# A nanobody against 7,8-dihydroneopterin aldolase

The binder covers a patch of two helices and the loop between them on 7,8-dihydroneopterin aldolase, a folate-pathway enzyme from Lentisphaerota. The surface mixes small and hydrophobic side chains with serines and a few charged groups. All structures and effects described here are computed predictions, unverified by experiment.

Target sequence: MDKIFIRNLELRTIIGLYEQERTAKQALIFNLELHGDFSRAGRTDTLDHSVNYREVEEKVIALVESSSFRLLEALAEAVATLCLSFEEVSSVKVMIDKPAAALRADSIALEIERHR

Starting nanobody: EVQLVESGGGLVQPGGSLRLSCAASGFTSDFYFMAWFRQAPGKEREGVSGIMNILGRTYYADSVKGRFTISSDNAKNTVYLQMNSLRPEDTAVYYCARAKLLGTSDLSESNFDYWGKGTLVTVSS

In silico complex, binder last:
């Protein structure tokens, strides 16, 4: 299973349960792994059998920046569902860091993995 | 540019069924929270049902649970409301609306920025 990584994508969105979180955007850091078989694209030097990772990133940005989920779990589910809408992606790993949730740690993070 | 167009309203006897459609066009995002609202004569507009397509979550007002079913066809950019077991109190103009932000968890009118012109449903006893 080949992997394409989208690393350290910083996005701002409304996320969390507290009243102050419902009115102001916070920075979250996304790390995405797009899993698939990209060997044919590699042999042919064409995009036909790979994922357009620019389009994935653009759509993730649009989704996250227009969202107001309460839980990281719900936001991660939405991002995973989006990534899996690309035919060549057979599974995805989504990790989201929420630095503002941490007291003495660098961040609190959630990682999920979802399969087609 | 952006447009929501309702269809499927009409006159029906109590106990009957209707299916409303809302065709969306001009929107740049494939991900949405869309809802049906209704307004009876002399009453305030109220939320009926909603759907968030990315997670498949559906919402219903208590007064329509078990009788109405919301669904979507993302390929046609269309949301449907199947209304069964209709009652005279369901008589209203039904509006399609689309939320400004995903993650909306209720059918409050203030969460919705885009509105159709409405379609009339009359349930005549």
């Amino acid at each position: 299973m080949d992997k394409i990584f989208i690393r350290n994508l910083e996005l701002r969105t409304i996320i969390g349960l507290y009243e102050q979180e419902r009115t102001a955007k916070q920075a979250l850091i996304f790390n995405l792994e797009l899993h698939g078989d990209f060997s044919r694209a590699g042999r042919t030097d064409t995009l036909d059998h790979s994922v357009n990772y620019r389009e994935v990133e653009e759509k993730v940005i649009a989704l996250v920046e227009s969202s107001s989920f309460r839980l990281l779990e719900a936001l991660a589910e939405a991002v995973a569902t989006l990534c899996l809408s690309f035919e060549e992606v057979s599974s995805v790993k989504v990790m989201i860091d929420k630095p503002a949730a941490a007291l003495r740690a660098d961040s609190i993070a959630l990682e999920i993995e979802r399969h087609r | 540019e952006v447009q929501l167009v309702e269809s499927g309203g009409g006159l029906v006897q109590p106990g009957g069924s209707l299916r409303l459609s809302c065709a969306a066009s001009g929107f740049t995002s494939d991900f949405y929270f869309m809802a049906w609202f209704r307004q009876a004569p002399g009453k305030e507009r109220e939320g009926v049902s909603g759907i968030m397509n990315i997670l498949g979550r559906t919402y219903y007002a208590d007064s329509v649970k078990g009788r109405f079913t919301i669904s979507s066809d993302n390929a046609k950019n269309t949301v449907y409301l199947q209304m069964n077991s209709l009652r005279p109190e369901d008589t209203a103009v039904y509006y399609c609306a689309r939320a400004k932000l995903l993650g909306t968890s209720d059918l409050s009118e203030s969460n919705f920025d885009y509105w159709g012109k409405g379609t009339l449903v009359t349930v005549s006893s």

Numbering is sequential along each chain and follows no antibody scheme. Each step makes one substitution in the parent, the best design so far.

## The helical face

The first step is D30L in CDR1, where the binder's Asp30 forms a salt bridge with target Lys59. The predicted effect on affinity is detrimental, and the parent stays. The variant has no reliable docked position, probably because leucine leaves the lysine without its charged partner.

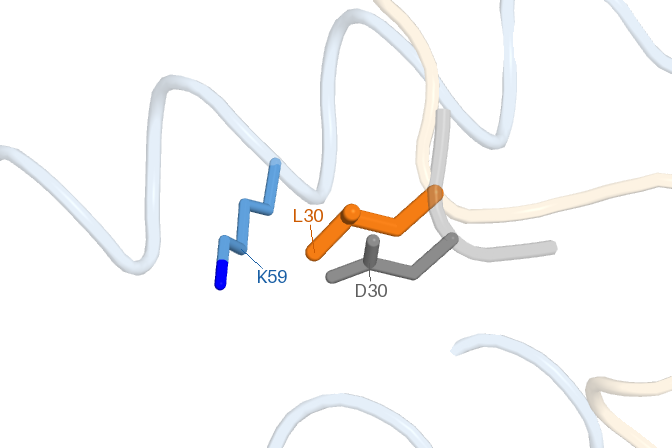
D30L beside target Lys59, with the old side chain in gray, the new one in orange and the target in blue. In every panel, a dashed line is a polar contact in that particular model; the discussion ignores those that don't recur across predictions.

L55W changes a CDR2 leucine that rests against target Phe69, Glu77 and Ala78. It is flagged for a possible affinity loss and set aside. The model cannot place this variant with confidence, which suggests that the indole is too large for the space.

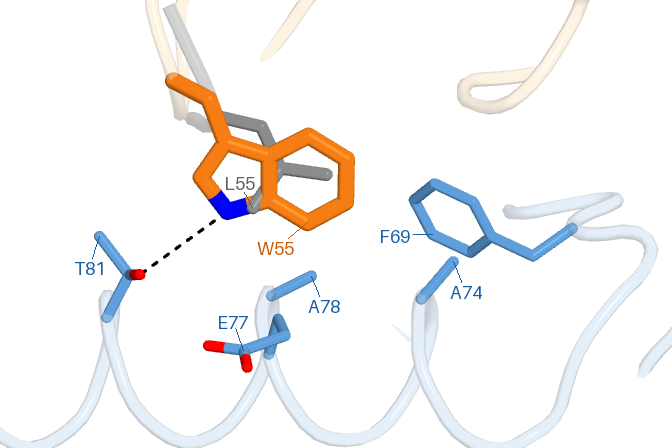
L55W with target Phe69, Ala74, Glu77, Ala78 and Thr81.

Next door, I54L replaces an isoleucine lying on target Ala78, Thr81 and Leu82. Should it be made, recognition of the target is expected to deteriorate, so Ile54 stays. No convincing complex emerges. The two side chains are isomers, so the position of the branch probably matters.

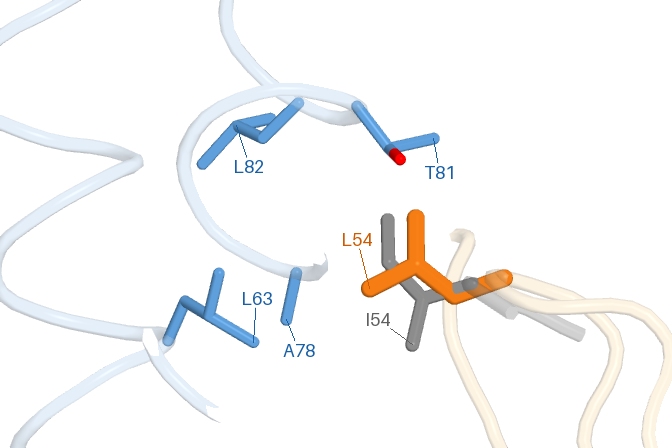
I54L with target Leu63, Ala78, Thr81 and Leu82.

## The serine-rich loop and its flanks

L102I alters a CDR3 leucine that lies against target Ser67 and hydrogen-bonds through its backbone to Ser66 and Ser68. If the binder takes it on, engagement will likely be enhanced, and this variant becomes the parent. The hydrogen bonds persist while the Ser67 contact drops out, so the contacts do not explain the gain. A β-branched residue may favor the extended backbone that such pairing needs.

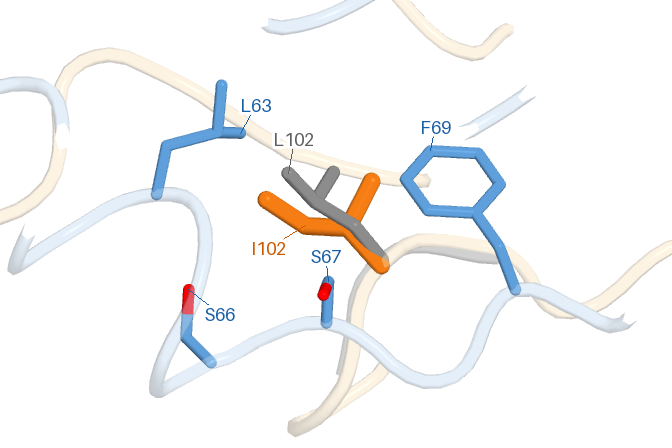
L102I with target Leu63, Ser66, Ser67 and Phe69.

M52I changes the CDR2 methionine that leans on target Phe69. The predicted outcome is a loss of affinity, and the parent is kept. Ile52 makes no lasting contact with the target, perhaps because it lacks methionine's reach and flexibility.

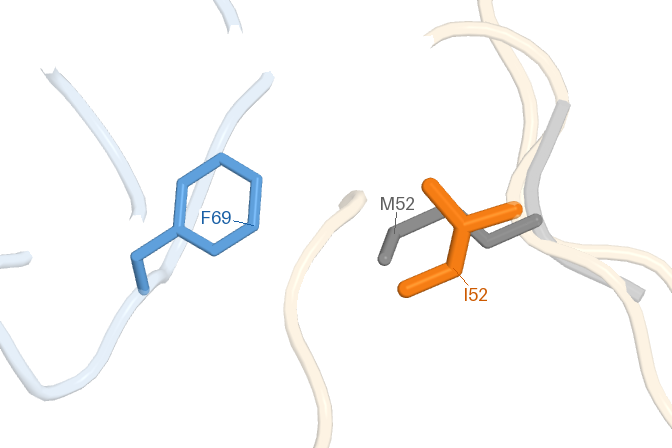
M52I beside target Phe69.

S29N replaces a CDR1 serine that has no stable contact with the target. The modelled effect on affinity is beneficial, and Asn29 joins Ile102 in the parent. It hydrogen-bonds to target Ser66 and the backbone of Ala62, while the binder's Ile102 gains packing against Ser66. The longer amide side chain seems to reach polar partners that serine cannot.

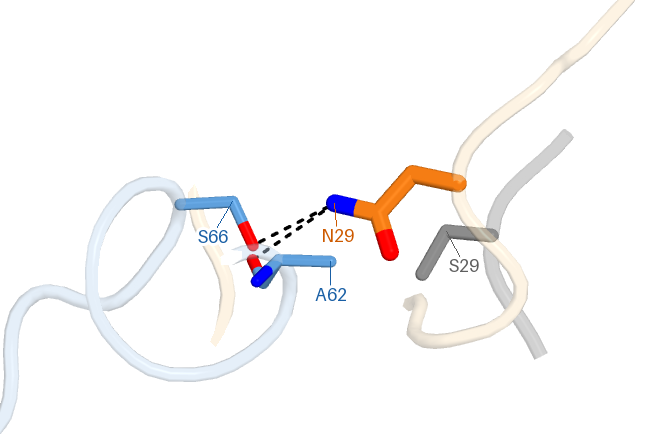
S29N with target Ala62 and Ser66.

## Along CDR3

T104V swaps a threonine that only grazes target Ser68. It is flagged as probably neutral for affinity and is not carried forward. Valine brushes the same serine just as lightly, so the hydroxyl appears to contribute little in this parent.

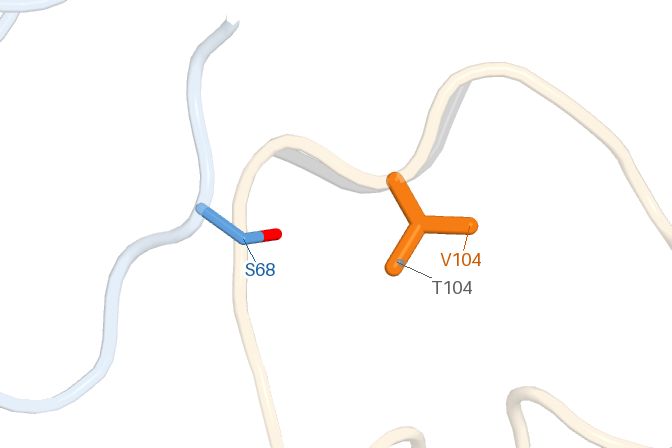
T104V beside target Ser68.

G103V adds a side chain where the binder's glycine skims target Ser68 and Phe69. With this substitution, recognition is predicted to deteriorate sharply, and Gly103 stays. The docking becomes uncertain. Valine may crowd the target loop or disfavor a backbone shape open to glycine.

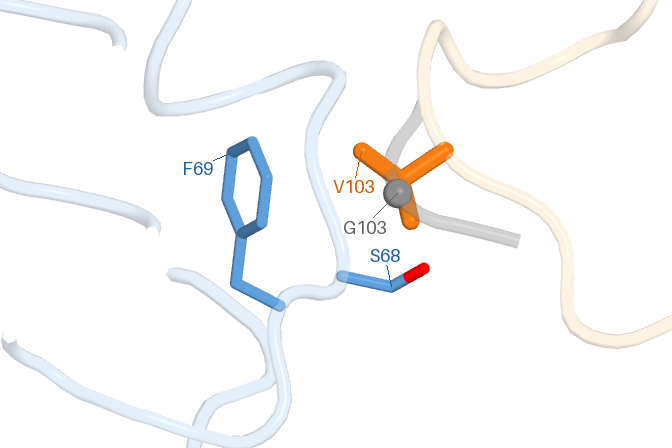
G103V with target Ser68 and Phe69.

E109P alters a glutamate with no persistent target contact. If the binder adopts it, engagement will likely be preserved, and the parent is unchanged. Proline also stays clear of the target, consistent with a position outside the interface.

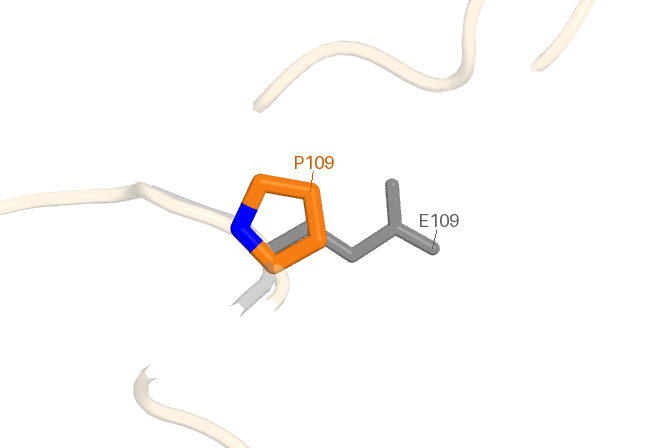
E109P, with no target residue close enough to be drawn.

## Around Phe69 and Leu63

M52W returns to the binder methionine on target Phe69. The predicted outcome is a large loss of affinity, and the substitution is dropped. The model finds no dependable binding mode. Taken with M52I, this suggests that the space suits a slender, flexible chain better than a branched or bulky one.

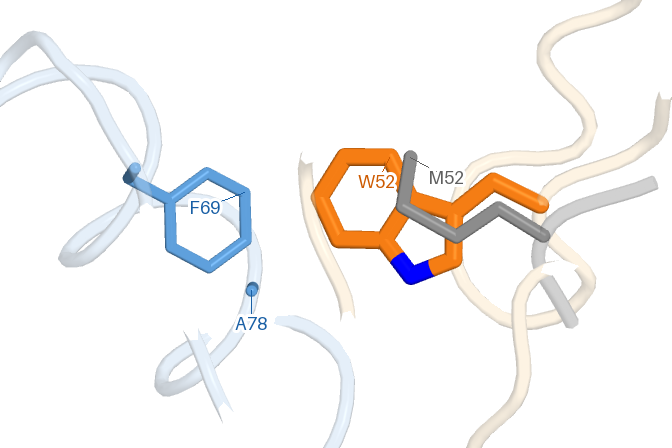
M52W with target Phe69 and Ala78.

F31L changes the CDR1 phenylalanine, which in this parent lies across target Lys59, Ala62, Leu63 and Leu82. The computed effect on affinity is strongly detrimental, so Phe31 remains. The variant cannot be docked reliably. Leucine is hydrophobic too, but probably covers too little of the patch.

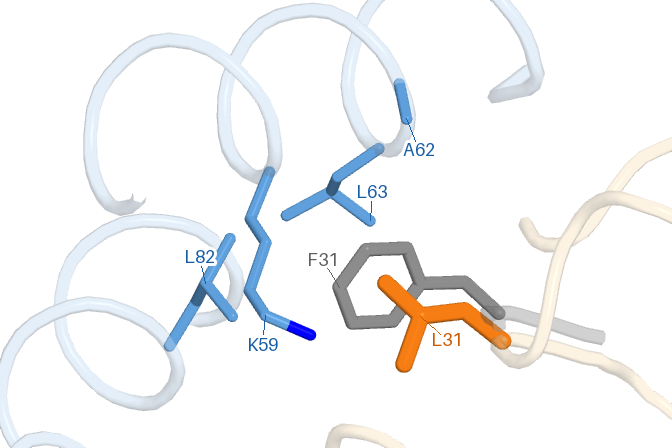
F31L with target Lys59, Ala62, Leu63 and Leu82.

F31Y adds a hydroxyl to the same ring, on the same patch. It is flagged as unlikely to shift affinity, and the parent keeps phenylalanine. Tyr31 holds on to target Leu63 and Leu82 but not Lys59 or Ala62, suggesting that a ring on the leucines is what counts.

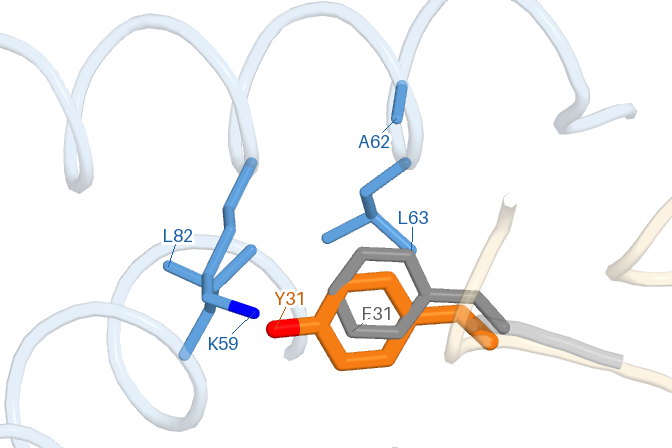
F31Y with target Lys59, Ala62, Leu63 and Leu82.

I102Y replaces the binder isoleucine, which now touches target Ser66 and Ser67 and retains its backbone bonds to Ser66 and Ser68. Should it be made, recognition is expected to deteriorate greatly, so Ile102 stays. Tyrosine keeps the backbone-to-backbone pairing and reaches target Leu63 and Phe69, but loses the serine packing and a further hydrogen bond to Ser68. The binder's Met52 also comes off Phe69, and its Ile54 off Leu63 and Ala78. The ring seems to gain its contacts by displacing CDR2.

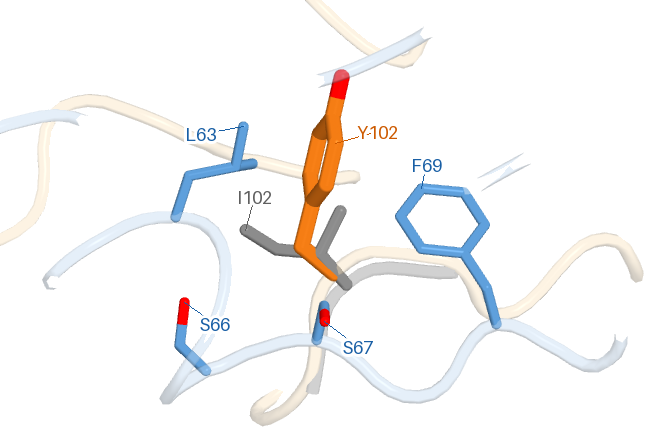
I102Y with target Leu63, Ser66, Ser67 and Phe69.

F31D puts a carboxylate in place of the ring on target Lys59, Ala62, Leu63 and Leu82. Engagement will likely be severely impaired, and the parent stands. No trustworthy complex results. Although Lys59 is near, a short charged group is presumably a poor cover for the leucines.

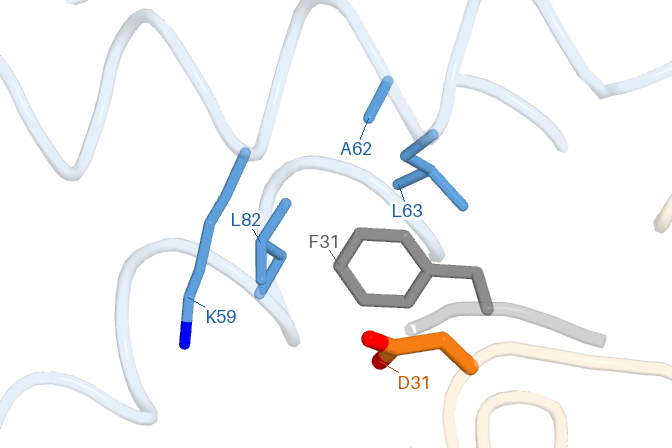
F31D with target Lys59, Ala62, Leu63 and Leu82.

## The Arg70 edge

S105G removes a CDR3 hydroxyl that hydrogen-bonds to target Arg70 in the starting design but has no steady partner in this parent. The predicted outcome is a gain of affinity, and the substitution is kept. Gly105 makes no steady contact itself, but the binder's Thr104 now rests against Arg70, while Ile102 gives up its packing on Ser66. Glycine's flexibility may let CDR3 settle differently.

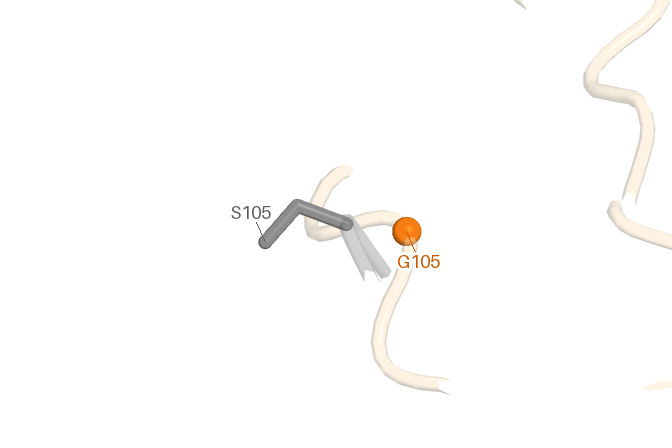
S105G, with no target residue close enough to be drawn.

## What the target wants

The best design overall carries S29N+L102I+S105G. It is predicted to bind far better than the start, with moderate confidence in the modelled interface.

Final nanobody: EVQLVESGGGLVQPGGSLRLSCAASGFTNDFYFMAWFRQAPGKEREGVSGIMNILGRTYYADSVKGRFTISSDNAKNTVYLQMNSLRPEDTAVYYCARAKLIGTGDLSESNFDYWGKGTLVTVSS

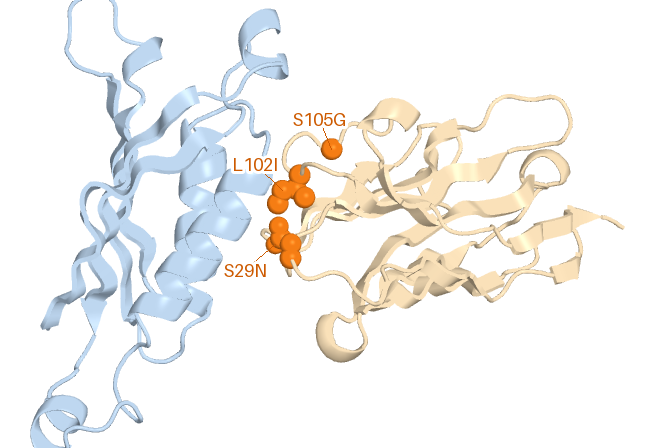
The final complex, with the target in pale blue, the binder in pale orange and the side chains that differ from the start as orange spheres.

On the helices, the predictions favor an aromatic ring at binder position 31, phenylalanine or tyrosine, over target Leu63 and Leu82. Beside it, they favor an acid at 30 for target Lys59 and an amide at 29 for target Ala62 and Ser66. In CDR2 they favor the original aliphatic shapes: Met52 on target Phe69, Ile54 on Leu63, Ala78 and Leu82, and Leu55 on Phe69, Glu77 and Ala78.

At the target loop, they favor backbone pairing with Ser66 and Ser68 through an isoleucine at binder position 102, with glycines at 103 and 105. The binder's Leu101 also lies on these serines, though no step tests it. Valine at 104 and proline at 109 appear tolerated but bring no benefit.

The predictions argue against large rings at 52, 55 and 102, valine at 103, and losing the charge at 30 or the ring at 31. Even conservative hydrophobic swaps at 52 and 54 fare worse, so fit appears to matter more here than added hydrophobic bulk.